# Substitutions in a helical minibinder against a UrcA family protein

A loop tryptophan is the most distinctive residue of this site on a UrcA family protein from Sphingomonadaceae. Near it, a strand leads into a loop rich in small, nonpolar residues. The binder is an 84-residue miniprotein with three helices.

Target sequence: MAYLLTAGLLLGAASAAVDMTVDHQSRVDHHSGPVAAQYRGTIAVSHQQVGAVAPAGKMSTLRCRWAANMVVDRHAVAASGATMTRQIEREAVLKGTRPGWCSTHRAAIAQEVADRAADMRGHLIDLAQEDHEALRNELDRIHGAQRAG

Starting design: DRNQEEFMRQMEENVAGIMANPSRAAKIAGLRQMREFARQMLREARRHIADGRTSGKDKRWYRKLKRRLLKMIRKIERLIAALQ

Here is the predicted structure of the unmutated complex.
């Protein structure tokens, strides 16, 4: 659907309005030595104005749909000094609606997202855990895979 | 009446807010989104005007909205053209 593609374009403009970060560190074991990985999640809120206005005596259906999206930057340094970076995207880690105009709700939505920092950190931790296999594969490429046997 | 005035006031405020952004690209993107929303509302108004079940009073309300939306869309188009 063409309209679904245009909804994705709102993220760029909305991300300039809200900038929240969460951080997580994890340790990954590898035959080349343990590696500490830093994960930084940047939260951007997108908004979509939907609904219609109606004459007096009829109900307006104006609503503001919003979603908090996370972009995670991973940075790890191998024992060799090589850096291993990755960017992971997760859409709609938090979402909601509010009646009326998006323009009147921007601050309240930003505050609701900020108040849910623990949820955002939880999502980051889950993403970091999922990333550990990719990080080990990168380590194998740099240091060689451990020999079977 | 009151709903329509509030709606058009909010549309004007949103356009003004978009134009306050220092980024030309952000202005154009925001104006295009407003134009599409206005076009959606225009389609809605036309549908109600054409619907035989819509009362004469409501048809007059929607015709007024249609005229205002067309004026707004022309304004937005001029703003986009000036930025390009």
């Amino acid at each position: 659907m063409a309209y679904l593609l245009t909804a994705g374009l709102l993220l760029g403009a909305a991300s300039a309005a809200v900038d929240m970060t969460v951080d997580h560190q994890s340790r990954v074991d590898h035959h080349s030595g343990p590696v500490a990985a830093q994960y930084r999640g940047t939260i951007a809120v997108s908004h979509q104005q939907v609904g219609a206005v109606a004459p007096a005596g009829k109900m307006s259906t104006l609503r503001c749909r919003w979603a908090a999206n996370m972009v995670v930057d991973r940075h790890a340094v191998a024992a060799s000094g090589a850096t291993m970076t990755r960017q992971i995207e997760r859409e709609a880690v938090l979402k909601g609606t509010r009646p009326g105009w998006c323009s009147t709700h921007r601050a309240a939505i930003a505050q609701e997202v900020a108040d849910r920092a623990a949820d955002m950190r939880g999502h980051l931790i889950d993403l970091a855990q999922e990333d550990h296999e990719a990080l080990r594969n990168e380590l194998d490429r740099i240091h060689g895979a451990q020999r079977a046997g | 009446d009151r709903n329509q005035e509030e709606f058009m006031r909010q549309m004007e405020e949103n356009v003004a807010g978009i134009m306050a952004n220092p980024s030309r690209a952000a202005k154009i993107a925001g104006l295009r989104q407003m134009r599409e929303f206005a076009r959606q509302m225009l389609r809605e108004a036309r549908r109600h005007i054409a619907d035989g079940r819509t009362s004469g009073k409501d048809k007059r309300w929607y015709r007024k909205l249609k005229r205002r939306l067309l004026k707004m869309i022309r304004k937005i188009e001029r703003l986009i053209a000036a930025l390009q």

All structures and binding outcomes here are computed predictions, untested by experiment.

Initially, binder Phe7, Gln10, Met11 and Phe37 surround target Trp101, while binder Asp58, Trp61 and Tyr62 meet target Pro55. Each trial alters the template, the best binder so far, and its substitutions carry forward only if the variant ranks higher.

## 1. p.Phe37Leu

By the model, p.Phe37Leu leaves the chance of binding about the same. In helix 2, leucine keeps phenylalanine's contact with target Gln49 but loses Trp101, and the pose shifts.

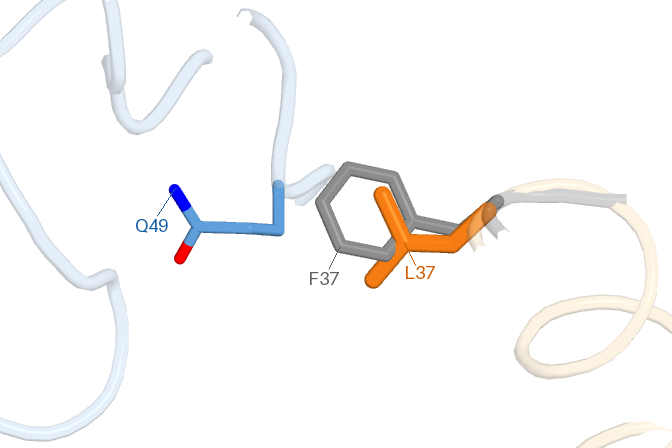
p.Phe37Leu near target Gln49, with the old binder laid onto the new pose (old side chain gray, new orange, target residues blue). In every panel, a dashed line is a polar contact in that particular model; a bond that most other predictions lack is treated as absent in the text.

## 2. p.Asn3Phe

The p.Asn3Phe variant is less likely to bind, by the model. Asparagine in helix 1 hydrogen-bonds to the backbone of target Ala54. A phenyl ring cannot, which may explain why the variant has no reliable placement.

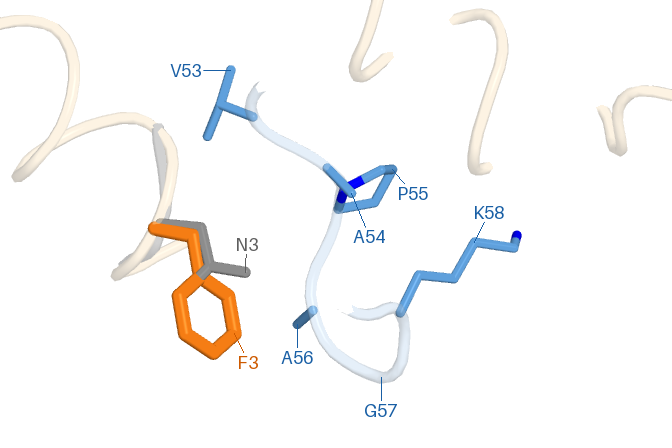
p.Asn3Phe, overlaid on the earlier pose beside target residues Val53 to Lys58.

## 3. p.Met41Tyr + p.Trp61Leu

Together, p.Met41Tyr + p.Trp61Leu make predicted binding far less likely. In the template, Met41 rests against target Ala52, and Trp61 covers target Val53, Ala54 and Pro55. The variant's pose is uncertain, and either substitution could have spoiled the fit to this loop.

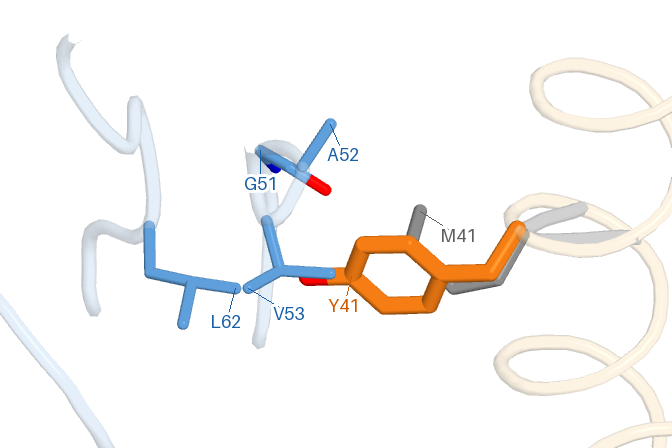
p.Met41Tyr, overlaid on the earlier pose near target Gly51, Ala52, Val53 and Leu62.

## 4. p.Glu36Asp

With p.Glu36Asp, modelled binding is about as likely as before. Neither acid holds a target contact from helix 2. The pose shifts, and binder Asp1 gains a hydrogen bond to the target Ala56 backbone while binder Asn14 loses its bond to target Ser103.

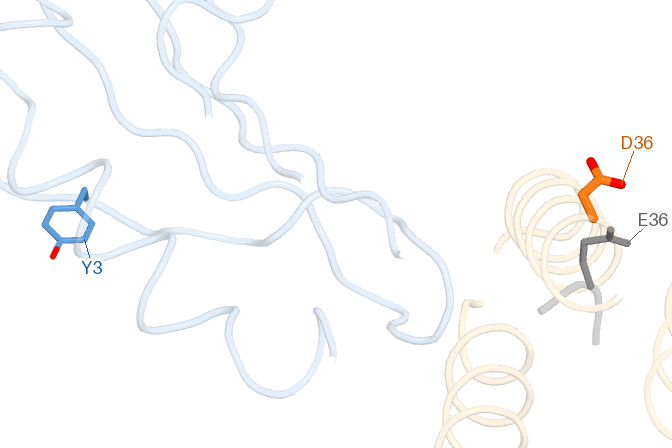
p.Glu36Asp with target Tyr3.

## 5. p.Tyr62Leu

The model rates p.Tyr62Leu less likely to bind. The helix 3 tyrosine lies against target Pro55, whereas the leucine variant cannot be placed confidently. Aromatic rings often stack well on proline, so the flat face probably matters.

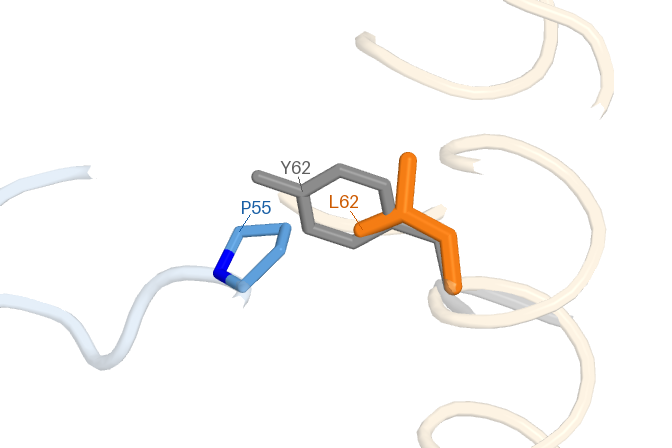
p.Tyr62Leu, overlaid on the earlier pose beside target Pro55.

## 6. p.Glu36Gln

The substitution p.Glu36Gln makes little difference to the prediction. Glutamine, like glutamate, forms no lasting target contact, suggesting that the charge is dispensable. The shifted pose again lacks the bond between binder Asn14 and target Ser103.

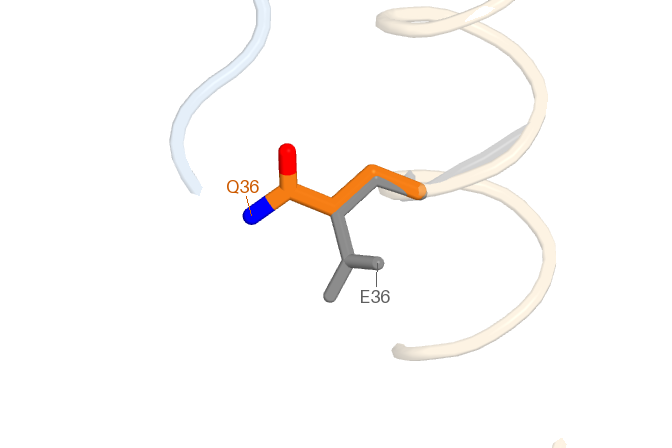
p.Glu36Gln, with the old binder laid onto the new pose and no target residue close enough to draw.

## 7. p.Leu65Arg

Introducing p.Leu65Arg lowers the modelled likelihood of binding. The helix 3 leucine only grazes target Val53, yet arginine leaves no dependable pose. A long, charged side chain may suit this nonpolar patch poorly.

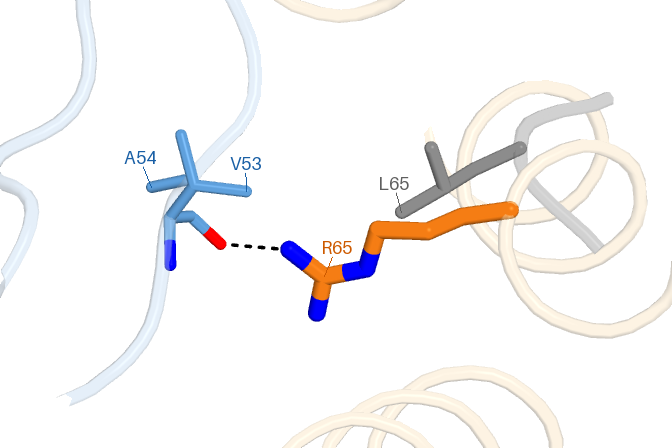
p.Leu65Arg near target Val53 and Ala54.

## 8. p.Arg43His

By the model, p.Arg43His is about as likely to bind as the template. Neither side chain engages the target consistently from helix 2. The pose moves, and binder Asn14 loses its bond to target Ser103 without evident cost.

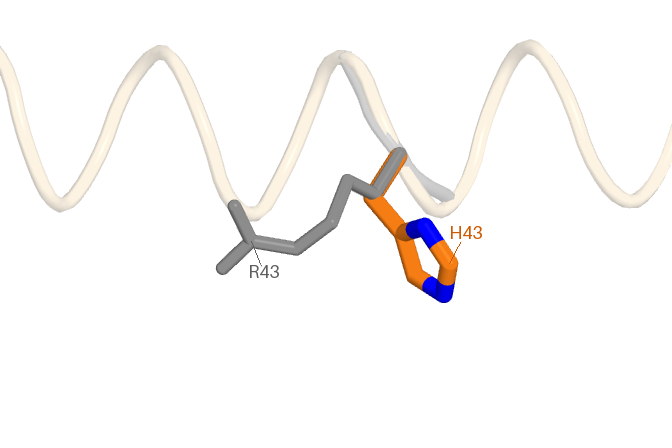
p.Arg43His, with the old binder laid onto the new pose and no target residue within drawing range.

## 9. p.Gln10Lys

The p.Gln10Lys variant is far more likely to bind, by the model, and becomes the template. Both helix 1 side chains lie against target Trp101, so the contacts alone do not explain the gain. Attraction between lysine's positive charge and the aromatic ring is one possibility.

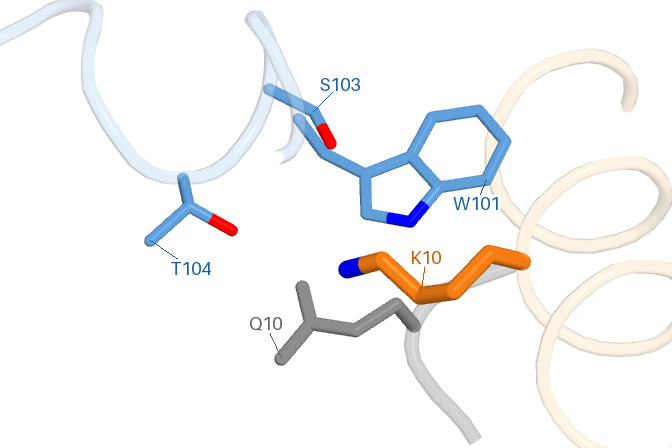
p.Gln10Lys beside target Trp101, Ser103 and Thr104.

## 10. p.Phe37Leu

On this template, p.Phe37Leu makes predicted binding less likely. Phenylalanine now touches target Gln49, Val50 and Trp101, and leucine retains only Gln49. The same substitution is neutral in trial 1, so its cost appears to depend on the surrounding interface.

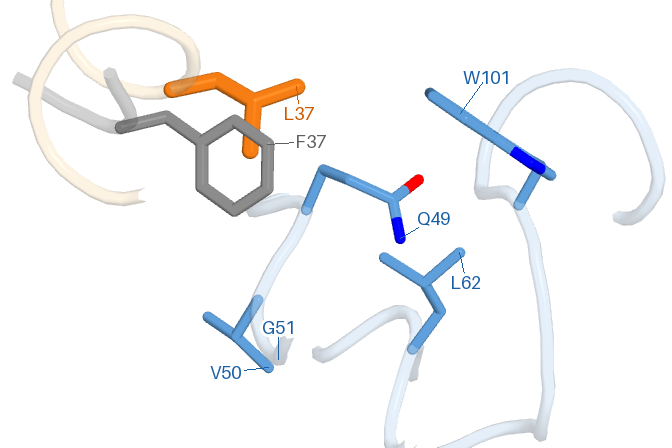
p.Phe37Leu among target Gln49, Val50, Gly51, Leu62 and Trp101.

## 11. p.Asn14Thr + p.Trp61Tyr

The pair p.Asn14Thr + p.Trp61Tyr leaves the design far less likely to bind in the model, with no trustworthy pose. Template Asn14 only brushes target Trp101 and Ser103, while binder Trp61 spans target Val53 to Pro55. Shrinking that ring is a plausible cause, but the substitutions are not tested separately.

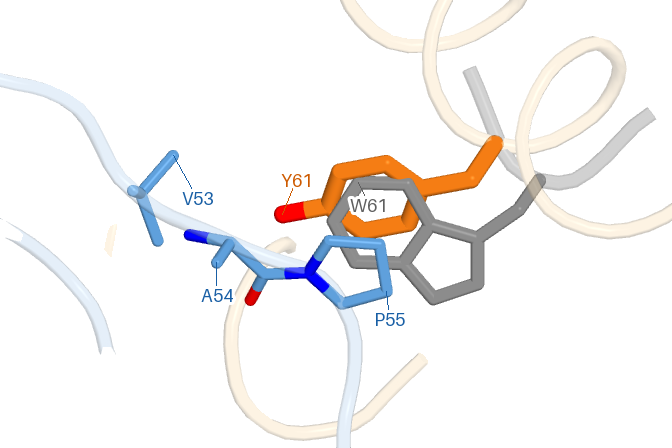
p.Trp61Tyr beside target Val53, Ala54 and Pro55.

## 12. p.Asn21Ile + p.Leu65Val

Predicted binding is essentially unchanged by p.Asn21Ile + p.Leu65Val. Binder loop position 21 has no stable target contact before or after. Valine gives up leucine's faint touch on target Val53, and binder Phe7 loses target Leu62, suggesting that both contacts are minor here.

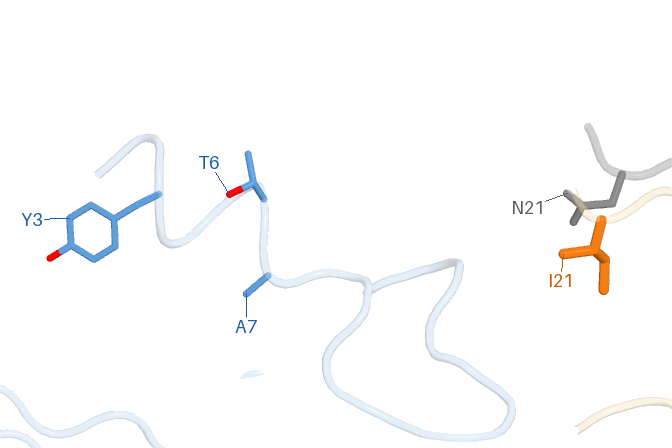
p.Asn21Ile with target Tyr3, Thr6 and Ala7.

## 13. p.Phe7Ile + p.Gln40His

Combining p.Phe7Ile + p.Gln40His makes binding more likely, by the model, and both enter the template. Isoleucine in helix 1 keeps target Val53 and Trp101 but drops Leu62. In helix 2, position 40 trades a glancing contact with target Gln49 for one with Gly51.

The pose shifts, and binder Asn14 gains hydrogen bonds to target Gln49 and the Ser103 backbone. Binder Asn3 exchanges its bond to target Ala54 for packing against Ala56, while binder Met41 and Asp58 lose target Ala52 and Pro55, respectively. Neither substitution can take sole credit.

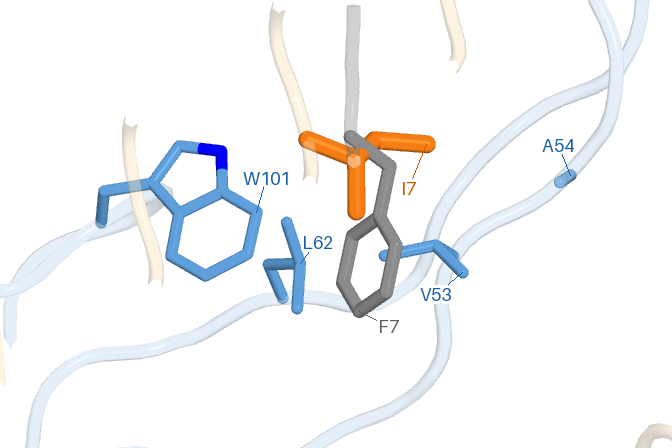
p.Phe7Ile among target Val53, Ala54, Leu62 and Trp101.

## 14. p.Lys10Gln + p.Gly17Ala

The model ranks p.Lys10Gln + p.Gly17Ala about level with the template, which keeps Lys10 and Gly17. Glutamine stays against target Trp101 and hydrogen-bonds to Ser103 instead of Thor104. Further along helix 1, alanine firms up glycine's marginal contact with target Arg106.

Binder Asn14 also switches a hydrogen bond from target Gln49 to Arg106 and settles against Ser103. These gains may offset losing lysine, or lysine may matter less in this pose.

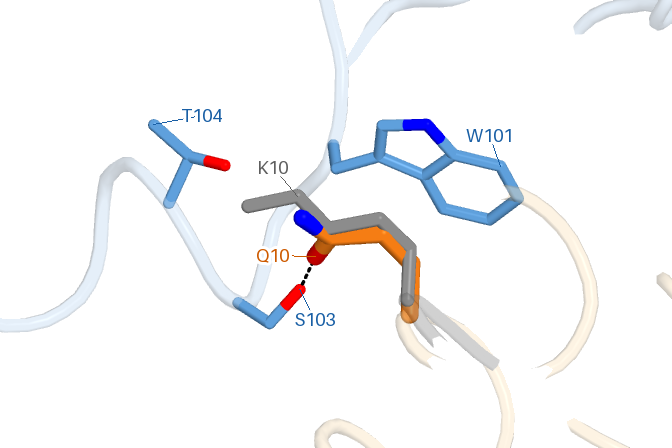
p.Lys10Gln beside target Trp101, Ser103 and Thr104.

## 15. p.Ile7Gln

With p.Ile7Gln, the computed chance of binding holds steady, so Ile7 stays. Glutamine preserves the contacts with target Val53 and Trp101 and adds a hydrogen bond to the latter. Binder Met41, Asp58 and Trp61 pick up target Ala52, Pro55 and Val53, respectively. The cost of removing water from an amide may cancel these gains.

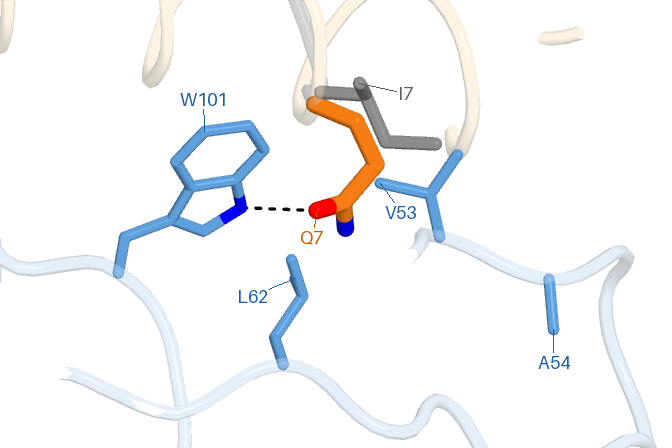
p.Ile7Gln among target Val53, Ala54, Leu62 and Trp101.

## 16. p.Phe37Ala

By the model, p.Phe37Ala is more likely to bind, and it becomes the template. Alanine keeps target Gln49 while losing Val50, Leu62 and Trp101. However, binder His40, Met41 and Glu44 now rest against target Gly51, Trp101 and Ala52, respectively. Alanine may be small enough to let helix 2 settle closer, whereas leucine sacrifices the ring's contacts without freeing enough room. The templates differ, so that comparison is tentative.

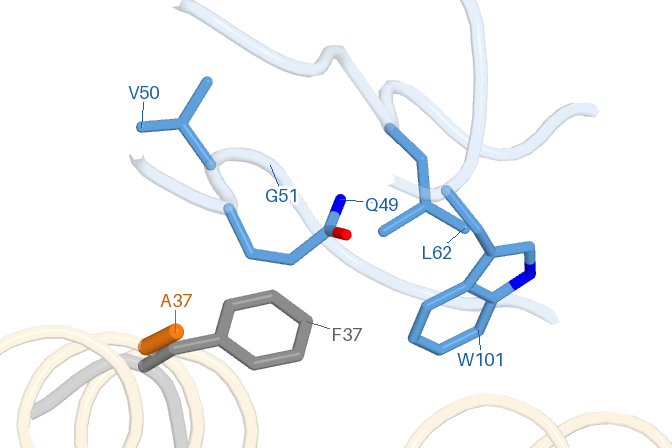
p.Phe37Ala among target Gln49, Val50, Gly51, Leu62 and Trp101.

## 17. p.Asn14His

After p.Asn14His, modelled binding is less likely. Asparagine hydrogen-bonds to target Gln49 and to both the side chain and backbone of Ser103. Histidine instead leans on target Cys102, apparently a poor exchange for that network.

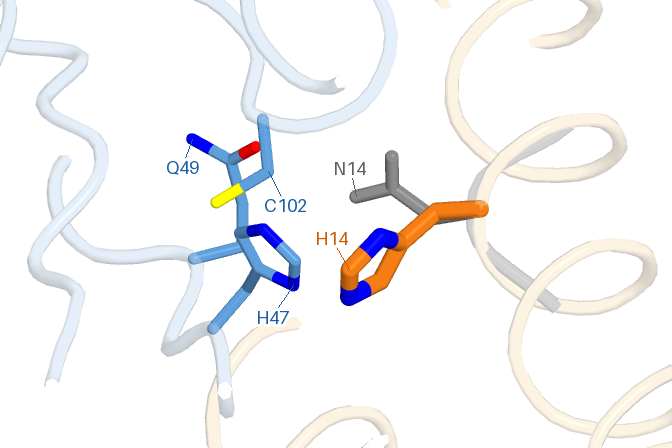
p.Asn14His near target His47, Gln49 and Cys102, with the old binder laid onto the new pose.

## 18. p.Trp61Glu

The model finds p.Trp61Glu far less likely to bind. Tryptophan covers target Ala54 and Pro55, while glutamate yields no reliable pose. This isolates position 61 and suggests that the loop needs a broad nonpolar partner, consistent with trials 3 and 11.

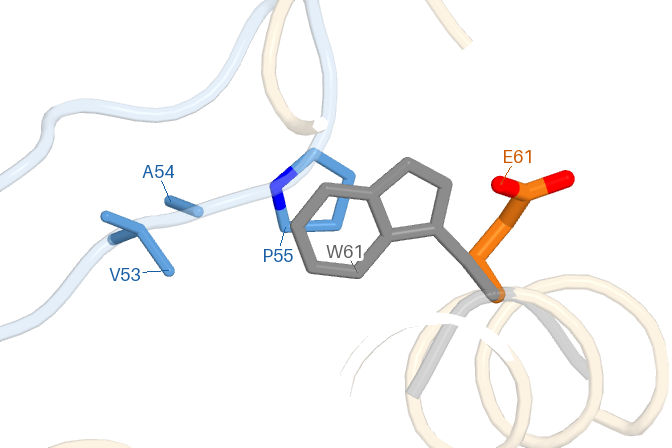
p.Trp61Glu, overlaid on the earlier pose beside target Val53, Ala54 and Pro55.

## Final design

The best design is the trial 16 variant, carrying p.Phe7Ile + p.Gln10Lys + p.Phe37Ala + p.Gln40His. By the model, it is far more likely to bind than the starting design, and its interface is confidently predicted.

Final sequence: DRNQEEIMRKMEENVAGIMANPSRAAKIAGLRQMREAARHMLREARRHIADGRTSGKDKRWYRKLKRRLLKMIRKIERLIAALQ

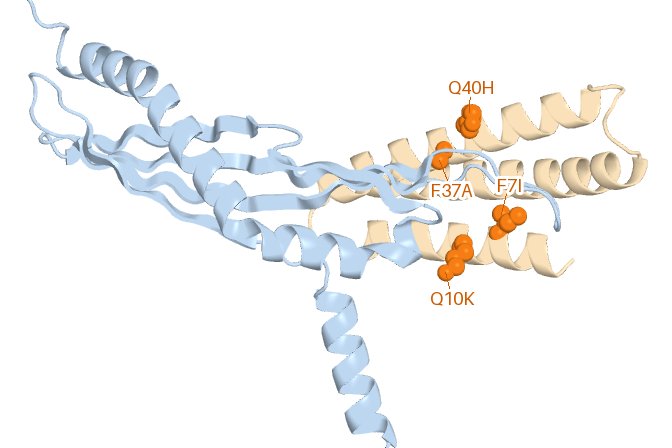
The final complex, with the target pale blue, the binder pale orange and side chains that differ from the start as orange spheres.

## What the target wants from a binder

On helix 1, the predictions favor enclosing target Trp101 with binder Ile7, Lys10 and Met11, although position 7 also accepts glutamine. They favor asparagine at binder positions 3 and 14, hydrogen-bonding to the target's loop backbone and to its Gln49 and Ser103, respectively.

On helix 2, alanine is preferred at position 37 in the final setting, with binder Gln33, His40, Met41 and Glu44 lining the target from Gln48 to Val53. On helix 3, the predictions favor aromatic Trp61 and Tyr62 against target Pro55, alongside a salt bridge from binder Asp58 to target Lys58.

The substitutions tried at binder positions 21, 36 and 43 offer no predicted gain. The model disfavors phenylalanine at 3, histidine at 14, leucine at 62, arginine at 65 and, in one setting, leucine at 37. Above all, it favors keeping the tryptophan at 61.